The target is a bacterial methylated-DNA--protein-cysteine methyltransferase, with the sequence: MYYFKLTVTPVGELKLVASERGLAGILWENDDPHRTRFLPQTRDDDHPILVETARQLGEYFAGARRGFELPLDFAGTDFQKKVWQALVAIPFGETRSYSQIAREIGHPLAVRAVGAANGRNPLSIVAPCHRVIGANGKLTGFAGGLTVKAFLLALETSQPLPQPGEQGAQGRAGGAVMQAD

The starting design is a minibinder of 63 residues, with the sequence: MTDEEKLEILRKFVAGQQGYMEENKDNLTLEEMTKVLSKKFKELKKKIDKQMEEDAEREKRNN

Predicted structure:
């Protein structure tokens, strides 16, 4: 049995899905219904995992949170789970190439398979598939669309414009941030 | 539209949203500000996506 909650974010309305074990999905407003399957499901706006997920997402988009502290329930093949676990490990503001992920999970020749698994990531944002880009810095496949991917990268790599008397501690941008401007 | 151009547009948009939030944090809730930001992003995304579709159509004709 799955439970869901809808939540508004700056990038649109997201569908949050929980199982008995944890957060199972974060789905885009225009998500392909065949990309993930969470059935049977019922709406539960007060589900503790979903309420906490929405709270942490609000903090993330507001610049007050860089990482998520949520129980995750990845459903997929062993290979997919290795990829998705590697995504969770990518720090806020950093990016990885698909070949770097392939090497990190012990499958250095499986770059295309890593890309396919990245595109089937059921936990958008929390497992940050948007932080995986092409070796030449090219943005490629993302379930929420390339414009949303670019927004998330911009959010994570942006420095606040200088403000008189204020110096915001924007979430840490890692040293491997794409600098393609 | 290149990926670099898209990122530059969205970097400016993110900076504008951060300014909007700072200007309104004492008068609006995070939920209220998020609804405004979501609407603004939806409008920008529609323009960017349309430009990308037009660019792809032009490339098909030129190939």
């Amino acid at each position: 049995m799955y439970y869901f909650k809808l939540t508004v974010t700056p990038v649109g309305e997201l569908k949050l899905v929980a199982s008995e074990r944890g957060l199972a999905g974060i789905l885009w407003e225009n998500d392909d219904p065949h990309r993930t399957r969470f059935l049977p499901q019922t709406r539960d706006d007060d589900h503790p995992i979903l309420v906490e997920t929405a709270r942490q997402l609000g903090e993330y988009f507001a610049g007050a949170r860089r990482g998520f502290e949520l129980p995750l329930d990845f459903a997929g093949t062993d290979f997919q789970k290795k990829v998705w676990q590697a995504l969770v490990a990518i720090p806020f503001g950093e990016t990885r190439s698909y070949s770097q992920i392939a090497r990190e999970i012990g499958h250095p020749l499986a770059v295309r398979a890593v890309g396919a698994a990245n595109g089937r990531n059921p936990l958008s944002i929390v497992a940050p598939c948007h932080r995986v880009i092409g070796a030449n810095g090219k943005l490629t496949g993302f379930a929420g669309g390339l414009t949303v991917k670019a927004f998330l990268l911009a959010l994570e790599t942006s420095q606040p414009l200088p403000q008189p008397g204020e110096q915001g501690a924007q979430g840490r941008a890692g040293g491997a941030v794409m600098q393609a401007d | 539209m290149t990926d670099e151009e898209k990122l530059e547009i969205l970097r400016k948009f993110v900076a504008g949203q951060q300014g909007y939030m700072e200007e309104n944090k004492d008068n609006l809730t995070l939920e209220e500000m998020t609804k405004v930001l979501s609407k603004k992003f939806k409008e920008l995304k529609k323009k960017i996506d349309k430009q990308m579709e037009e660019d792809a159509e032009r490339e098909k004709r030129n190939n």

The site centres on a target helix bearing T147, V148, A150, F151, A154 and L155, a largely nonpolar surface. Around it lie the target's loop residue L139, a strand and loop running from V8 to V11, and the helical residues G58 and A62. The binder meets this surface with two helices. Its first helix runs from target L139 past A150 and F151 to A62, while its second runs from target G58 past P10 to T147.

All structures and outcomes described here are computed from a structural model, and although plausible, none has been verified by measurement. Each design is made from, and compared with, the best one so far, called the reference, and its changes are carried forward only if it improves on that reference.

Binding after L30M, F41E, K45R and D49S, all in the binder's second helix, is predicted to be much weaker. In the reference, binder L30 rests against target G58, and binder F41 sits among target P10, V11, T147, V148 and F151. Binder K45 lies along target T147 and V148, and binder D49 forms a hydrogen bond to that same threonine. The variant cannot be placed reliably on the target, so its contacts are unknown. A carboxylate in the nonpolar surroundings of position 41 is a likely cause, but this design does not separate the four changes.

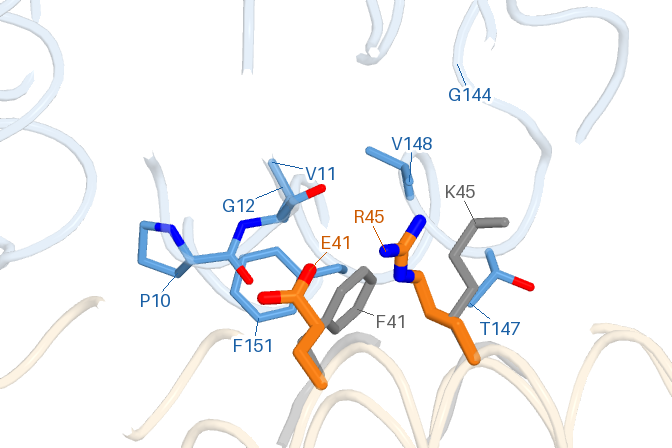
F41E and K45R, overlaid on the reference pose near target P10, V11, T147, V148 and F151, with old side chains in gray, new ones in orange and target residues in blue. These views use one predicted model apiece and draw its polar contacts as dashes; only those that persist from model to model count as bonds in the text.

All told, the D3S variant is expected to bind the target far more weakly. Binder D3, early in the first helix, leans on target L139 and forms a hydrogen bond with its backbone. With serine there, no dependable binding position emerges. Serine is shorter and uncharged, and probably cannot reproduce the way the aspartate holds this loop.

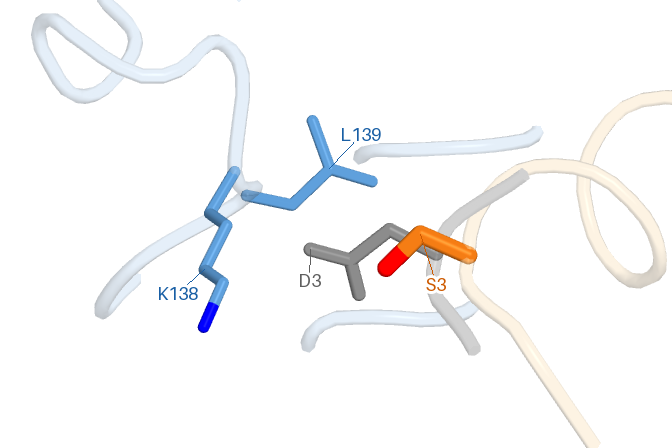
D3S beside target K138 and L139.

Introducing K45N into the binder sharply lowers its predicted affinity. The lysine, in the second helix, lies against target T147 and V148, whereas the asparagine variant has no well-defined placement. Although lysine is charged at its tip, its long hydrocarbon stem can cover nonpolar groups, which the short, polar asparagine presumably does poorly.

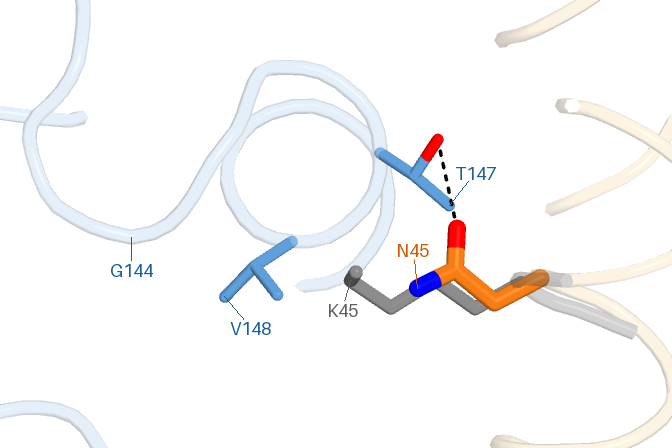
K45N with target G144, T147 and V148.

The modelled outcome of E4L, L10D, E22S and L30P is a large loss of binding. Binder E4 and E22 have no lasting contact in the reference, but binder L10 covers target T147, A150 and F151, and binder L30 meets target G58. The new complex is too uncertain to read. Aspartate at position 10 would press a charge against a nonpolar patch, and proline at position 30 could disturb the second helix; either may contribute.

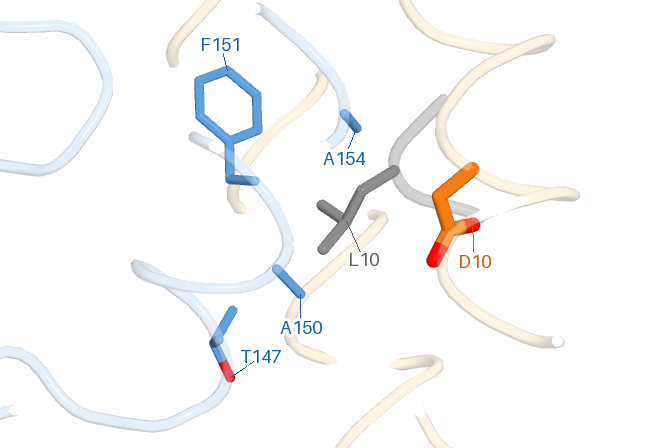
L10D facing target T147, A150, F151 and A154.

When the F41K variant is compared with the reference, its computed binding is much worse. The binder's phenylalanine spans target P10 and V11 on one side and T147, V148 and F151 on the other, and the model finds no convincing arrangement once it is replaced. This single change shows that the position matters in its own right, probably because a flexible, charged chain cannot substitute for a broad ring in a hydrophobic hollow.

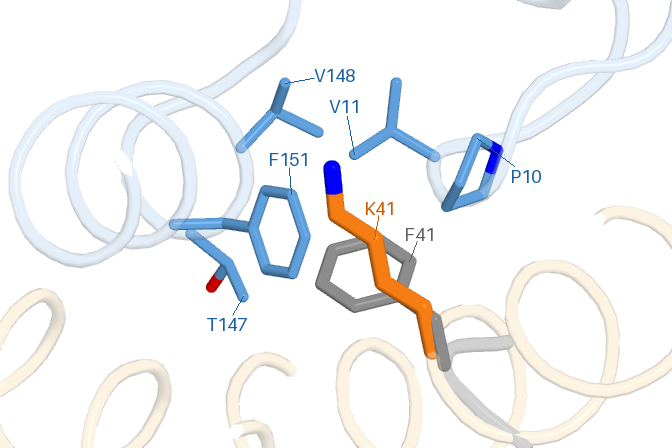
F41K, overlaid on the reference pose, among target P10, V11, T147, V148 and F151.

Predicted binding after F13I is about the same. Binder F13, in the first helix, rests on target F151, which the isoleucine only grazes. Elsewhere, binder Q17 gains contact with target F151, binder L37 meets target P10, and binder S38 forms a hydrogen bond to the backbone of target G12. These adjustments may offset the loss of the ring, but the reference keeps F13.

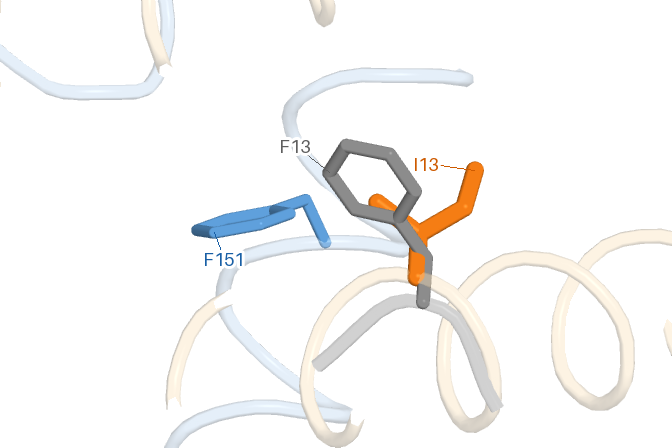
F13I next to target F151.

Overall, the I48E variant binds much more weakly in the model. Binder I48, in the second helix, sits against target T147, and the glutamate variant gives no trustworthy contacts. A reasonable inference is that the threonine's methyl group is better covered by a nonpolar side chain than by a charge that needs water around it.

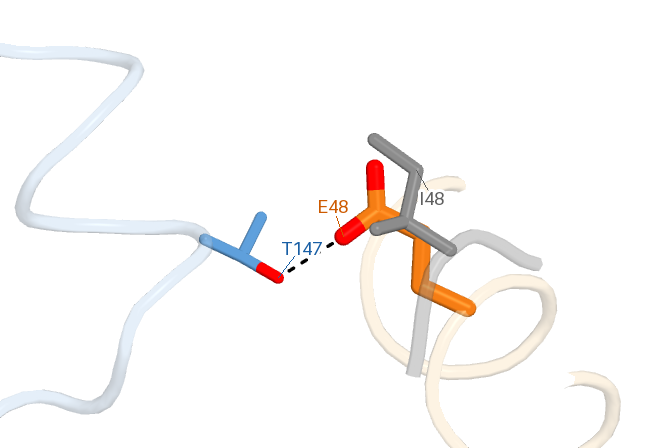
I48E next to target T147.

Introducing G16A raises the binder's predicted affinity. Neither glycine nor alanine at this first-helix position makes a lasting contact with the target, so contacts do not explain the gain. Alanine favors a helical backbone much more than glycine does, and may steady the helix that carries several interface residues. The G16A design becomes the reference.

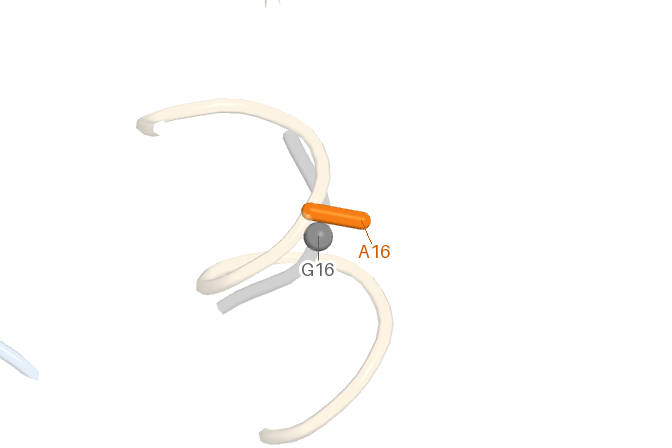
G16A, with no target residue near enough to be drawn.

The expected result of R11Y, V14L, K42Y and I48N is a severe loss of binding. In the reference, binder R11 touches target A154, and binder V14 fits against target F151, A154 and L155. Binder K42 only brushes target E29, while binder I48 covers target T147. The variant's position on the target is unresolved. Leucine may crowd the space that valine fills, and asparagine again makes position 48 polar, but no single change can be blamed.

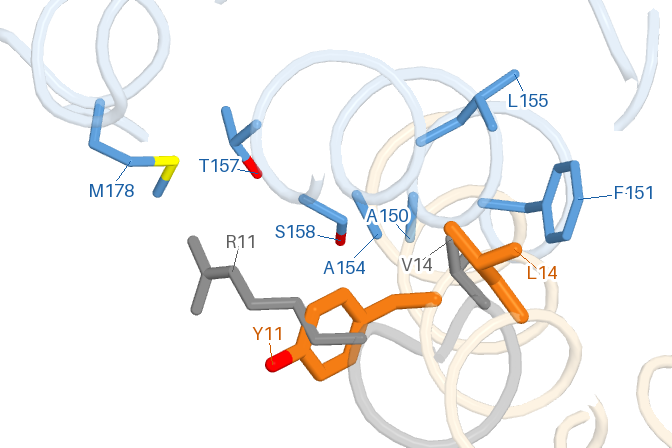
V14L and R11Y, overlaid on the reference pose near target A150, F151, A154 and L155.

Set against the reference, the K6L variant is predicted to bind far better. Binder K6, in the first helix, contacts target A150 alone, whereas the leucine reaches both L146 and A150. Binder L7 also gains contact with target L139 and binder Q17 with target F151, although binder K45 loses target V148. A branched hydrocarbon seems to suit this nonpolar patch better than a charged side chain, extending the hydrophobic interface along the target helix. K6L joins G16A in the reference.

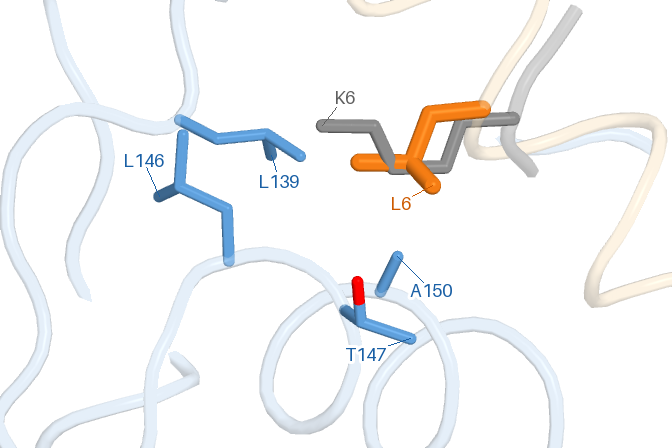
K6L with target L139, L146, T147 and A150.

Binding after F41R is computed to be far weaker. The binder's phenylalanine here contacts target V11, T147, V148 and F151, and the arginine variant cannot be positioned with any certainty. Arginine is large and has a flat end group, yet it fares as lysine does, which suggests that bulk cannot make up for burying a charge in this hollow.

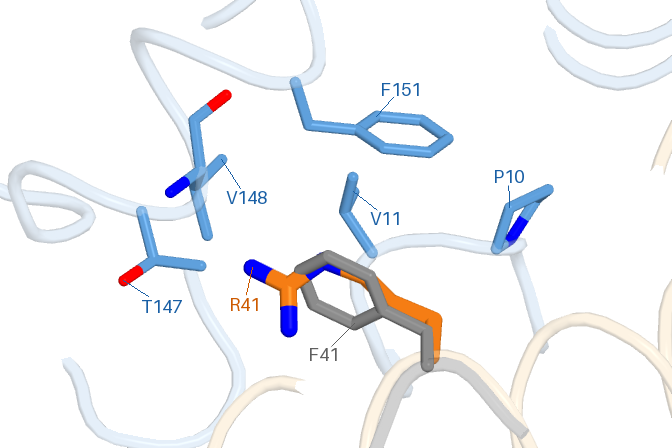
F41R among target P10, V11, T147, V148 and F151.

Taken together, L6A, L10N, Q17K and K35E give a design expected to bind much more weakly. Alanine at binder position 6 scarcely reaches target L146 and A150, both of which the leucine covers. Binder N10 still meets target A150 and F151, but now with a polar amide. Binder K17 retains the glutamine's hydrogen bond to the backbone of target F61 while losing F151. Binder E35 skims target V8, where the lysine has no lasting contact, and binder L7 trades target L139 for A154. Poorer nonpolar coverage of the target helix is the likeliest explanation, though each change's share is unknown.

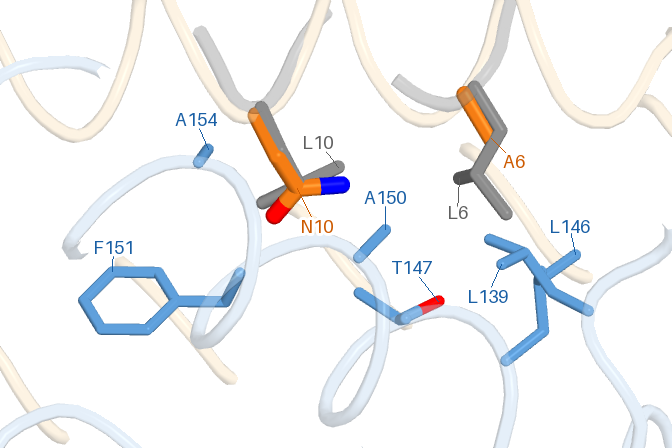
L10N and L6A along target L146, T147, A150 and F151.

Introducing F13L, M21I, F41M and D49Y greatly lowers the modelled affinity. Binder positions 13 and 21 still touch target F151 and A62 respectively, and binder Y49 preserves the hydrogen bond to target T147. Binder M41 keeps target V11, T147 and F151, exchanging V148 for P10, while binder Q17 loses its hydrogen bond to the backbone of target F61. These modest differences do not readily explain so large a loss. Removing two aromatic rings from around target F151 may loosen the fit even where contact persists.

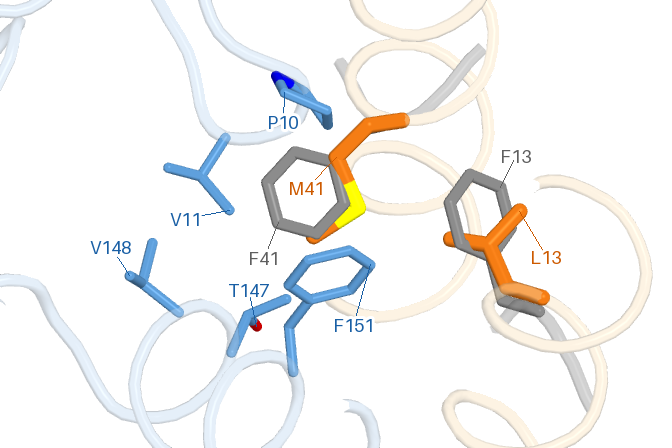
F41M and F13L near target P10, V11, T147, V148 and F151.

The predicted outcome of E4R is no real change in binding. Neither side chain at this first-helix position steadily engages the target, although binder Q17 loses contact with target F151 in the variant. Tolerance of a charge reversal is consistent with a position facing solvent. The reference retains E4.

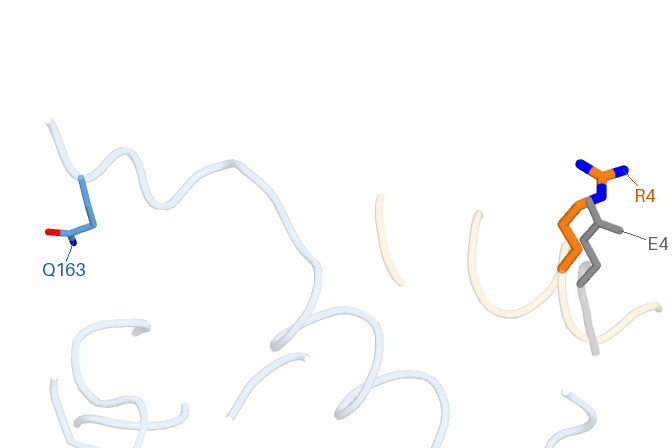
E4R with target Q163.

The variant carrying Q17M, K35R, S38A and I48V is judged by the model to bind better than the reference. At binder position 17, methionine gives up the hydrogen bond to the backbone of target F61, keeps F151 and adds P10. Binder R35 reaches target V8, which the lysine does not. Binder A38 stays against target P10 without the serine's hydrogen bond to the backbone of target T9, and binder V48 covers target T147 as isoleucine does. Binder K45 regains target V148, while binder L7 loses target L139. Added packing around target V8 and P10 may outweigh the lost hydrogen bonds, since polar groups must shed water to form them. The gain belongs to the set, and all four changes enter the reference.

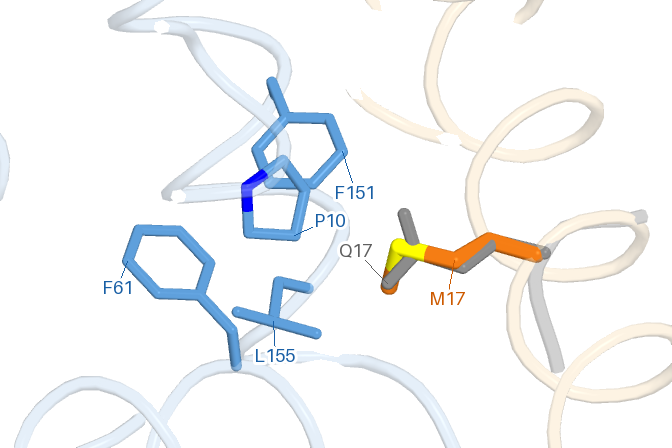
Q17M among target P10, F61, F151 and L155.

Binding after D3E, L7I, R11K and L30V is expected to be much weaker. Binder E3 keeps the aspartate's packing and backbone hydrogen bond with target L139, and also touches target K138. Binder position 7 moves from target A150 to L139, and binder K11 settles on target A154, which the arginine now only grazes. The shorter V30 loses the leucine's contact with target G58, and binder Q18 loses a hydrogen bond to target S158. Each change is chemically conservative, but together they may shift how the binder sits; their separate effects are unknown.

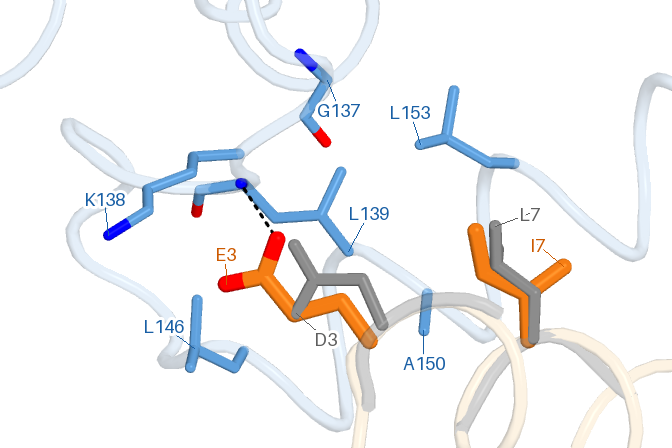
D3E and L7I near target K138, L139, L146 and A150.

All told, the T34L variant is predicted to bind about as well as the reference. Binder T34, in the second helix, contacts target V8, T9 and P10, whereas the leucine touches only P10, which binder F41 now also reaches. A larger hydrophobic side chain appears to offer no net benefit here, and T34 is retained.

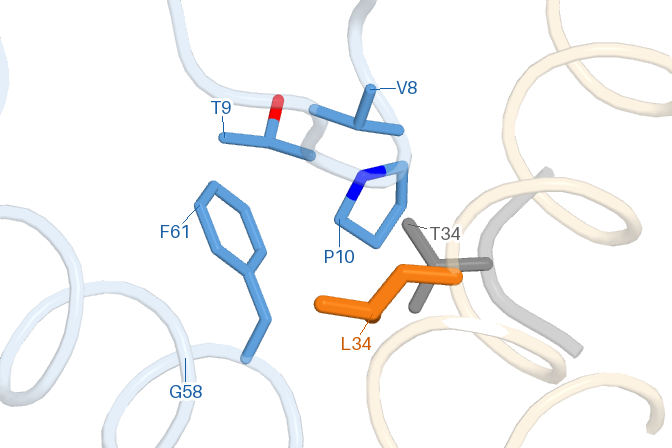
T34L with target V8, T9, P10, G58 and F61.

The best design overall carries K6L, G16A, Q17M, K35R, S38A and I48V. It is predicted to bind far better than the starting design, and its interface is modelled with confidence. Its sequence is: MTDEELLEILRKFVAAMQGYMEENKDNLTLEEMTRVLAKKFKELKKKVDKQMEEDAEREKRNN

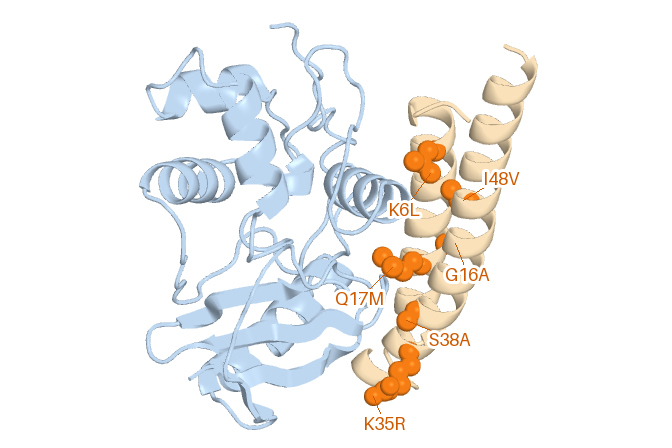
The whole final complex, with the target in pale blue, the binder in pale orange and the side chains that differ from the start as orange spheres.

The predictions favor a binder that covers the target helix from L146 to L155, and the neighboring P10, with well-fitted nonpolar side chains. Single changes give the clearest support to phenylalanine at binder position 41, between target V11 and F151, and leucine at position 6, against target L146 and A150. They also favor aspartate at binder position 3 for the backbone of target L139, the long stem of lysine at 45 for target T147 and V148, and a nonpolar residue at 48, where valine serves in the best design. Away from the interface, alanine is preferred to glycine at binder position 16.

Combined changes suggest, less certainly, keeping binder L10, V14 and L30, and placing methionine at 17, arginine at 35 and alanine at 38 to face target V8, P10 and F151. Binder positions 4, 13 and 34 each tolerate the single change tried there, without benefit. The predictions argue against a charge at position 41, glutamate at 48, and short polar replacements at 3 or 45, and they caution that largely preserving the contacts does not ensure that predicted affinity is preserved.